A loop tryptophan, flanked by an asparagine and a nearby arginine, is the most distinctive residue of the site studied here. It belongs to an RNase H type-1 domain-containing protein from Lactobacillus equicursoris, the target of a 93-residue helical minibinder. Every structure here is a prediction, and every statement about binding is inferred from those structures, not from measurement.

Target sequence: MVQMSQINFKIPTDEKDKVVEIFNYYGLDLSTGIKMYLKEVAHTGTIPLKLTPMRTVADADLSPLAPAATNLEKADDPDYFAEVYTAGGGHNNEITDDSPAAWAYLIRINGEDAFDGSGGVPGASSNQMEITAFMEALKKLTELGYTDKKIRFLLNSQYVIQCVQGNWARRSNLDLWHEIDKYLAKFTEFNPAKDIKYTPNHQGLYGTDYVRRLYKDYMKQM

Starting binder sequence: SEEFYKEIVEILVDNYENATPEQKKEIMILLGIAMKQMSGEELANVLKKLSKEHKEKLVVVLEDLLKNEETVEEWLKLSEEQQKAVNYFMKHV

Predicted starting complex, target first:
Amino acid sequence: MVQMSQINFKIPTDEKDKVVEIFNYYGLDLSTGIKMYLKEVAHTGTIPLKLTPMRTVADADLSPLAPAATNLEKADDPDYFAEVYTAGGGHNNEITDDSPAAWAYLIRINGEDAFDGSGGVPGASSNQMEITAFMEALKKLTELGYTDKKIRFLLNSQYVIQCVQGNWARRSNLDLWHEIDKYLAKFTEFNPAKDIKYTPNHQGLYGTDYVRRLYKDYMKQM
Amino acid sequence: SEEFYKEIVEILVDNYENATPEQKKEIMILLGIAMKQMSGEELANVLKKLSKEHKEKLVVVLEDLLKNEETVEEWLKLSEEQQKAVNYFMKHV
């Protein structure tokens, strides 16, 4: 039998009500929330508080709109024949058959924008468009006869990267993944461990901005 | 302890299914914080000890975490050893 001790304290009612609301937001009642904190202190031997000021709207990371395309970093690597950017977007909630969703790619060769593409799939999710963008880029590279070239892929989705690298099982969109694998089998110089880079929007790369604008422009026409 | 973090993970994934989109984002962030507090070995042990039901719930949360631009940073902050523990879990569940 574990010995139990009772802990009693008082706090201002308005503070208690606020803390209760916060714990309830995460599905916890007050006592459970307090116990979790105390267990953390006992476990770590530290007091796990963020001792930094609360961020305000003025202090928030309110990134300005992306710089003009002419000023963005190109990030081309001369060791690669091509740099291939992909991105896609759509709705993640309240998706209807009419909800706009689109994908885009940009293939850069020798420091120049060589090929691009975009398309849409009404009712698709953002994740489906990220996967489709990669598949369509592979399809285009295959049509161009570049399957024996050293190509670096700059992907906007970490989920797609983990699945392409084989680190995570593919549990949905299996038809798309099957088609991707059929194309990838033709790419004799591709090393998924080395030839993929994650390129989030806030990094501000030229190619990432290009494909984001391209699929968003497509969505506006849908 | 591993049991403490296992309990935290279980609570987070149990509350995720019926959460609003904003609540789901916060749960994903809290999950990332919890994972970061464990060594890679502790994380692997916690993940291994989850029930089948909780493992399935966790897969959904982790997939959403990597799909969402606002939460993917929690994955990127993990050490290589922590990521390997999660990768092994995500490959084999």

The starting binder covers two patches. Its helices 4 to 6 gather around that tryptophan, W168, and the target's Q158, Y159, Q162 and R171, while helices 1 and 2 lie against the target's Y25, Y26, M36, K39 and E40. Each trial is compared with the parent sequence, meaning the best design up to that point.

Trial 1 makes the mutation E26T in binder helix 2, where the glutamate packs against the target's Y25 and Y26 and hydrogen bonds to the latter. Predicted affinity rises, and the mutation is carried forward. The threonine lies against the target's Y26 and M54, without the hydrogen bond. A small, uncharged side chain may cost less to desolvate beside these aromatic and nonpolar groups than a carboxylate does.

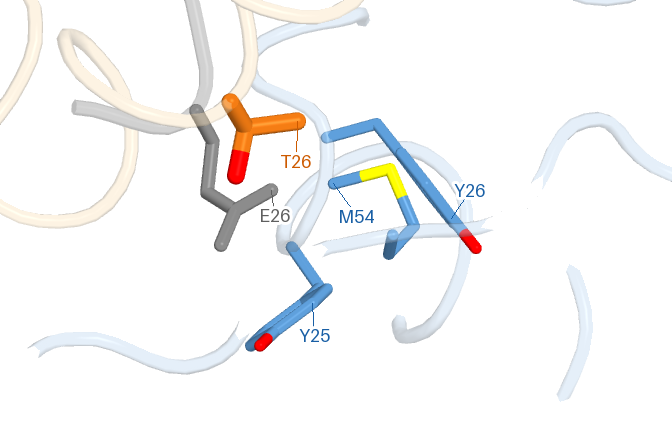
Close-up of E26T with target Y25, Y26 and M54, showing the old side chain in gray, the new one in orange and the target's residues in blue. Throughout, dashed lines are the polar contacts of just the one model drawn; the discussion ignores those that don't recur across predictions.

Trial 2 tests I27L at the next position, where the isoleucine has no consistent contact with the target. Predicted affinity is essentially unchanged, so the parent sequence stays. The leucine only grazes the target's Y26 and L28, probably too lightly for an exchange of isomers to matter.

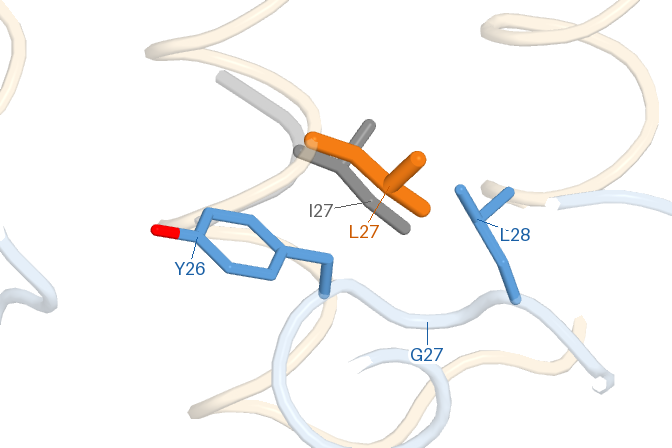
Close-up of I27L with target Y26, G27 and L28.

Trial 3 introduces L66E/K67L in helix 4. The binder's L66 nestles among the target's Q158, Y159, Q162 and W168, and K67 rests on the target's N127 and Y159. Predicted affinity falls sharply, and the pair is dropped. No reliable binding pose emerges. Burying a carboxylate between aromatic rings is a plausible cause, although its effect cannot be separated from the loss of the lysine.

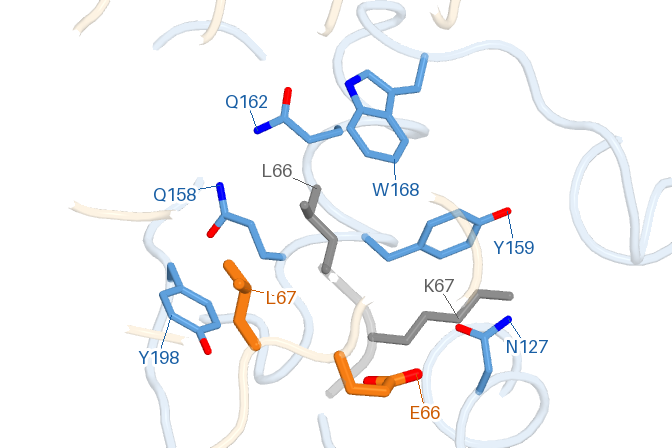
Close-up of L66E/K67L laid onto the earlier design's pose, with target N127, Q158, Y159, Q162, W168 and Y198.

Trial 4 combines K36H in helix 2 with L65M in helix 4, replacing residues that make no sustained contact with the target. Predicted affinity rises, and both mutations join the parent sequence. Neither new side chain engages the target consistently, and the binder's W75 loses its packing against target Q158. The contacts do not explain the gain.

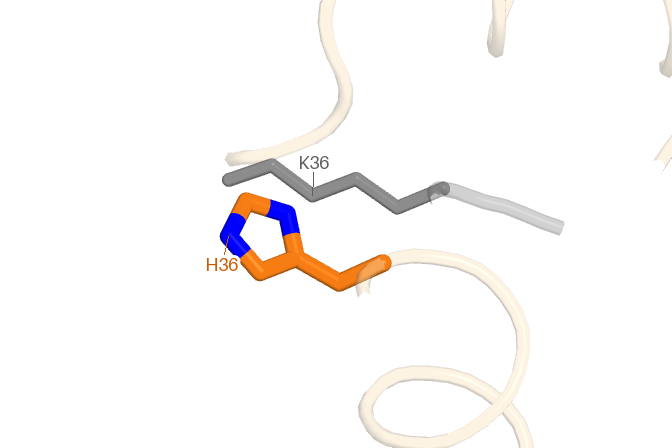
Close-up of K36H, with no target residue near enough to be drawn.

Trial 5 makes I8V/Y88E, in helices 1 and 6. The binder's I8 touches target M36 in the starting model, but in the current parent neither position holds a stable contact. Predicted affinity stays about level, and the mutations are not kept. The pose shifts and the binder's W75 regains target Q158, while both new residues remain without lasting contacts, which may be why they are tolerated.

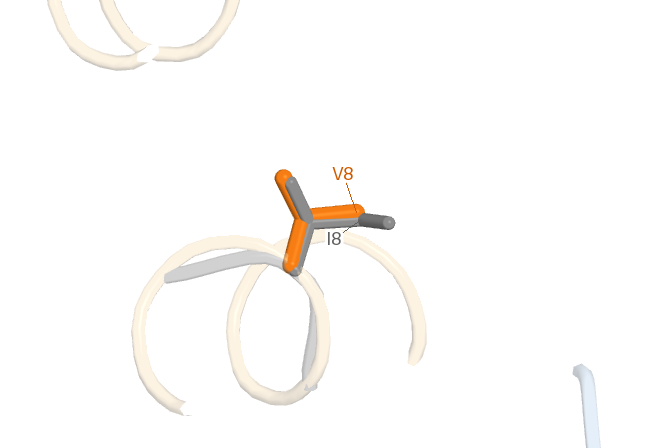
Close-up of I8V, with the old binder laid onto the new pose and no target residue near enough to be drawn.

Trial 6 applies E63M/E70L/E74P/N87H. In the parent, E63 in helix 4 lies along the target's Y159 and W168 and forms a salt bridge with its R171. N87 in helix 6 packs on target N167 and hydrogen bonds to W168, whereas E70 and E74 in helix 5 have no regular partner. The result is a steep fall in predicted affinity, and the set is discarded. The variant has no dependable pose. It alters polar contacts on the tryptophan loop and also puts a proline into a helix, and either could be responsible.

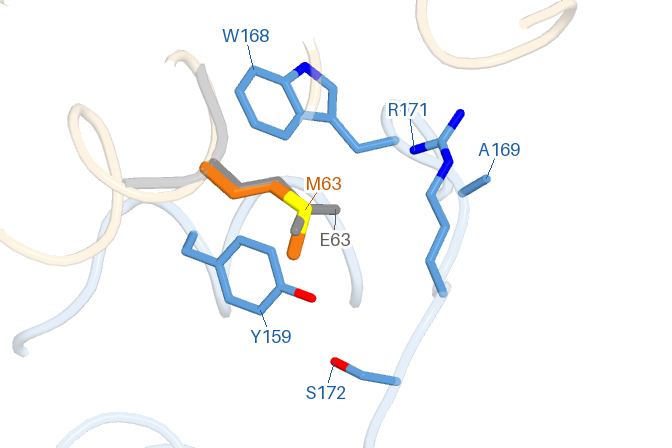
Close-up of E63M laid onto the earlier design's pose, with target Y159, W168, A169, R171 and S172.

Trial 7 tests H36K/K67E/K77S/Q82H. Of the residues replaced, only K67 in helix 4 consistently meets the target, at N127 and Y159. Predicted affinity drops sharply, leaving the parent in place. The binder's E67 packs on target N127 and hydrogen bonds to its backbone but leaves Y159, and the salt bridge from binder E63 to target R171 disappears. Elsewhere, binder E74 pairs with target R55, and binder W75 packs on and hydrogen bonds to target Q158. These additions apparently fail to offset the losses along helix 4, though no single mutation can be blamed.

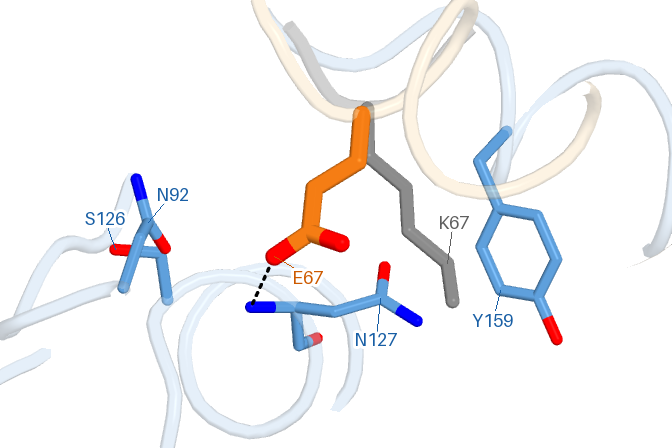
Close-up of K67E with target N92, S126, N127 and Y159.

Trial 8 makes E63I alone, replacing the glutamate that spans the target's Y159, W168 and R171. Predicted affinity falls by a large margin, and the glutamate is retained. Isoleucine still packs against both aromatic rings but cannot pair with the arginine, and the contacts of binder helix 5 rearrange around the target's Q158, Y198 and P200. Nonpolar packing therefore seems insufficient here, with the negative charge the likely missing ingredient.

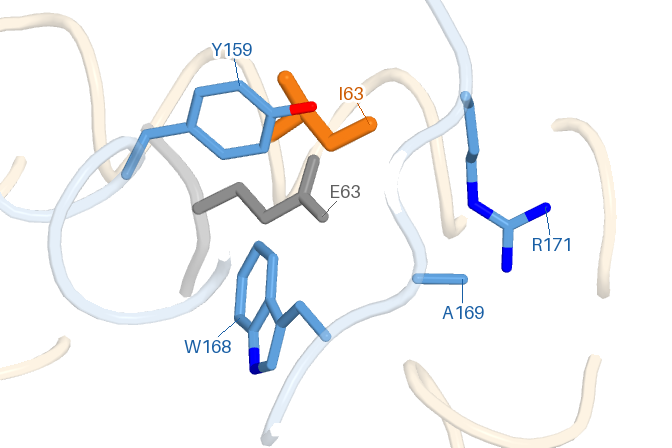
Close-up of E63I with target Y159, W168, A169 and R171.

Trial 9 returns two helix 2 positions to their starting residues with T26E/H36K. In the current parent's model, neither the threonine nor the histidine keeps a persistent contact. Predicted affinity falls, so both reversions are rejected. The glutamate again lies against the target's Y25 and Y26, now without a hydrogen bond, and the lysine finds no regular partner. This fits the preference for threonine in trial 1, although the change at binder position 36 may contribute.

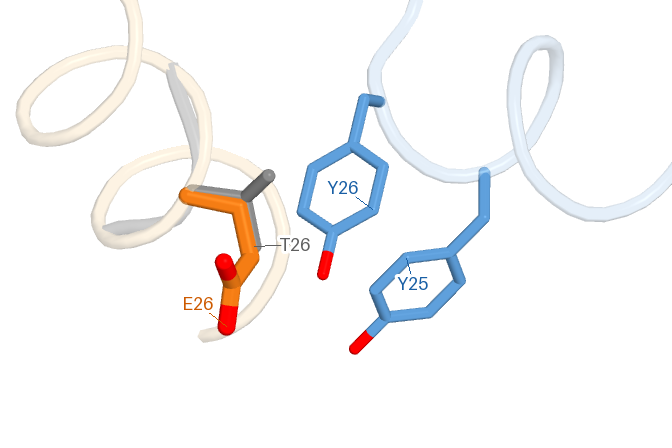
Close-up of T26E with target Y25 and Y26, the old binder laid onto the new pose.

Trial 10 pairs E63M with L66F. The binder's E63 bridges to target R171 and shares the target's Y159 and W168 with L66, which also touches target Q158. A large fall in predicted affinity follows, and neither mutation is adopted. The binder is not placed with any confidence. Losing the charge could be enough, judging from E63I, so the trial leaves open whether phenylalanine is also too bulky for position 66.

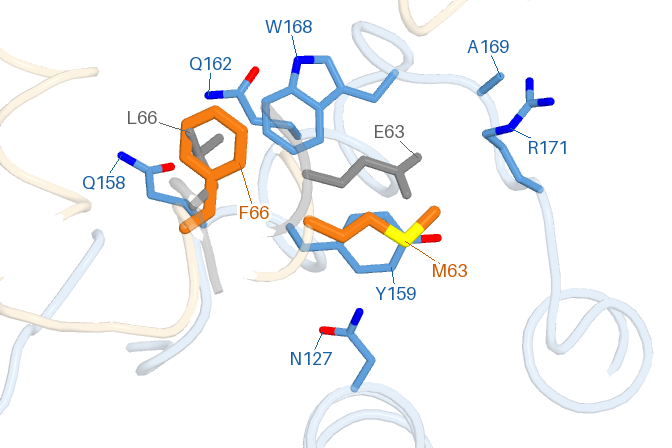
Close-up of E63M/L66F with target N127, Q158, Y159, Q162, W168, A169 and R171.

Trial 11 introduces V59W, one helical turn before binder E63, where the valine packs against target R171. Predicted affinity falls steeply, and the valine stays. The tryptophan still touches the arginine, but the pose moves. Binder E63 gives up its salt bridge and its packing on target W168, and binder M90 loses its backbone hydrogen bond to R171. In exchange, binder E56 pairs with R171 and E63 hydrogen bonds to target Y159. The large indole probably crowds the arginine out of its favored arrangement, which a substitute salt bridge does not make good.

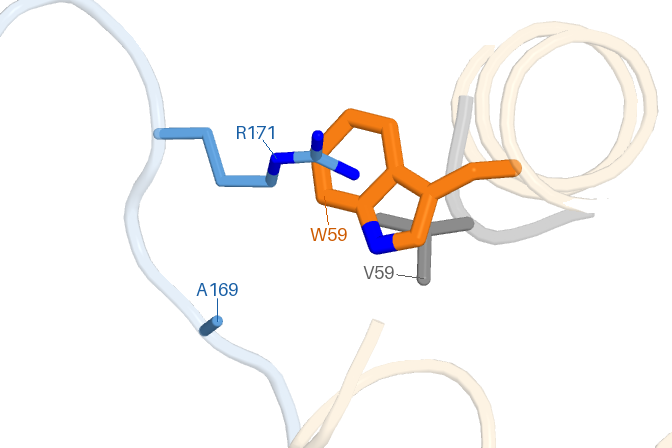
Close-up of V59W with target A169 and R171.

Trial 12 applies I11K/N18D/I27L/V72A. V72 in helix 5 packs on target Q158, while I11 in helix 1, N18 in the following loop and I27 in helix 2 lack consistent contacts in the parent. Predicted affinity rises, and all four mutations are carried forward. The pose shifts, with K11 forming a salt bridge to target D29 and L27 settling against target Y26. D18 has no stable partner, and A72 only brushes the target's Q158 and Y198. The binder's F4, I8 and Q23 gain contacts with the target's K35, T32 and Y25, respectively, while its E69 loses a hydrogen bond to target N201 and its L76 leaves target Q158. A closer fit of helices 1 and 2 may explain the gain, but the credit belongs to the set, and I27L alone made no clear difference.

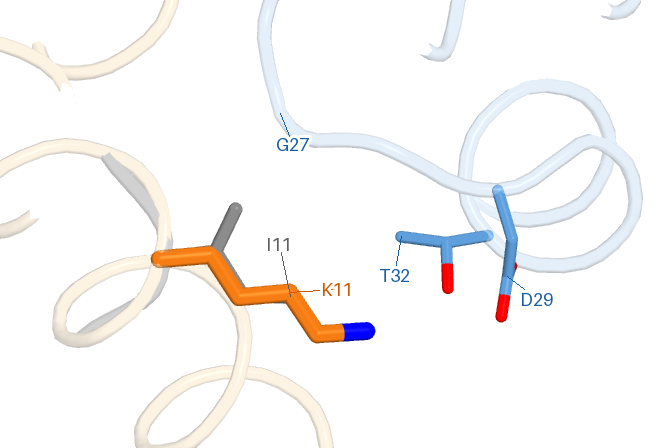
Close-up of I11K with target G27, D29 and T32, the old binder laid onto the new pose.

Trial 13 makes Y5E in helix 1, where the tyrosine rests against target K39. Predicted affinity holds roughly steady, and the parent is kept. The glutamate forms a salt bridge with the same lysine, and binder E69 recovers its hydrogen bond to target N201. Ring packing and charge pairing appear to be of similar value at this position.

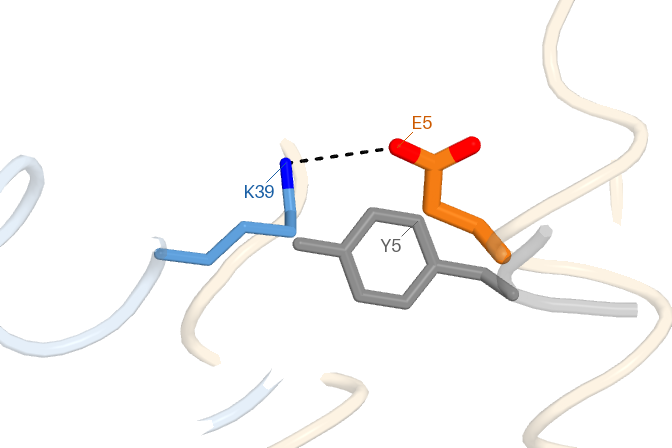
Close-up of Y5E with target K39.

Trial 14 tests N15T/A72W/W75L/N87V. The binder's N15 in helix 1 skims the target's Y26 and G27, and A72 lightly touches the target's Q158 and Y198. W75 in helix 5 packs against the target's Q158, Q162 and W168, and N87 contacts target N167 and hydrogen bonds to W168. Predicted affinity falls heavily, and the variant is set aside. No credible pose is found. Reduced packing and a lost hydrogen bond at target W168 are possible causes, as is the added bulk at binder position 72.

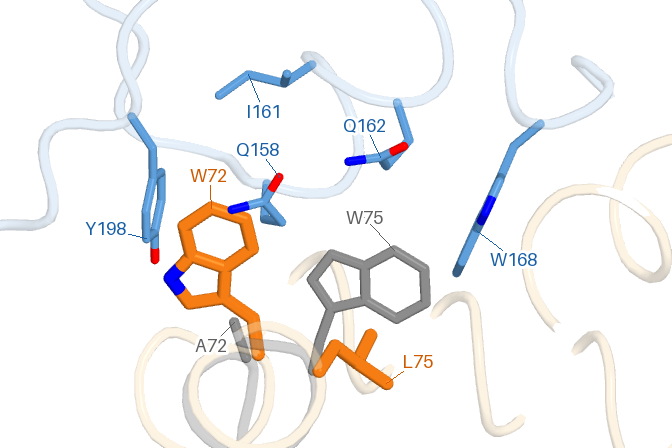
Close-up of A72W/W75L laid onto the earlier design's pose, with target Q158, I161, Q162, W168 and Y198.

Trial 15 introduces E63R/L76Y/M90T/V93Y. Binder E63 holds the salt bridge to target R171, and L76 in helix 5 packs on target Y198. M90 in helix 6 lies against target W168 and makes backbone hydrogen bonds to the target's A169 and R171, and the terminal V93 also hydrogen bonds to R171 through its backbone. Predicted affinity plunges, and none of the mutations is retained. The pose cannot be assigned reliably. An arginine facing target R171 would turn attraction into repulsion, consistent with the other replacements of E63, though the accompanying mutations may add to the loss.

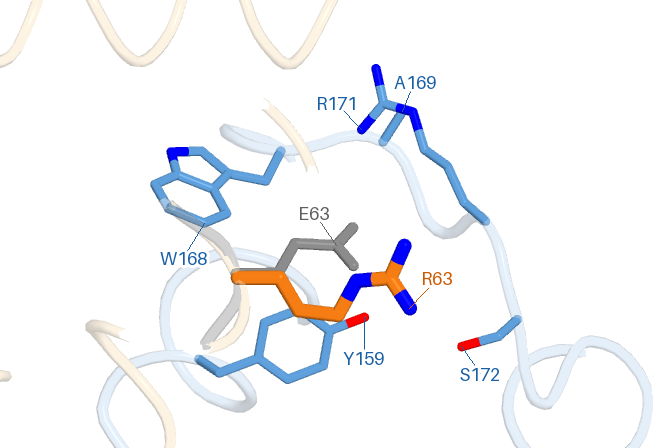
Close-up of E63R laid onto the earlier design's pose, with target Y159, W168, A169, R171 and S172.

The best design overall is the product of trial 12, carrying I11K/N18D/E26T/I27L/K36H/L65M/V72A. Its predicted affinity is far above that of the starting binder, and its interface is modelled with confidence. In this model the binder's H36 packs on and hydrogen bonds to target H43, a contact that was not consistently present when the histidine was introduced.

Final binder sequence: SEEFYKEIVEKLVDNYEDATPEQKKTLMILLGIAMHQMSGEELANVLKKLSKEHKEKLVVVLEDMLKNEETAEEWLKLSEEQQKAVNYFMKHV

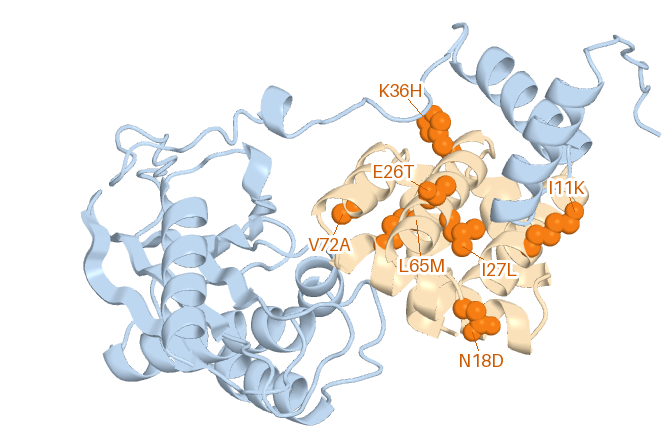
The whole final complex, with the target in pale blue, the binder in pale orange and side chains that differ from the start as orange spheres.

The predictions favor a binder that surrounds target W168 and pairs with target R171. The clearest preference is for glutamate at binder position 63, since every variant replacing it fares far worse, with a compact residue such as valine at position 59. Leucine at 66, tryptophan at 75 and methionine at 90 supply packing around the target's tryptophan, asparagine at 87 hydrogen bonds to it, and lysine at 67 lies on target Y159. These residues appear worth keeping, although each is changed only in combination.

The patch around the target's Y25, Y26 and D29 is more accommodating. There the predictions favor threonine over glutamate at binder position 26, and lysine at 11, leucine at 27 and histidine at 36 belong to favorable combinations. Position 5 accepts either tyrosine or glutamate opposite target K39. The changes to avoid are a nonpolar or positive side chain at binder position 63, a bulky ring at 59 and, less certainly, a charge at 66 or the loss of other contacts with target W168.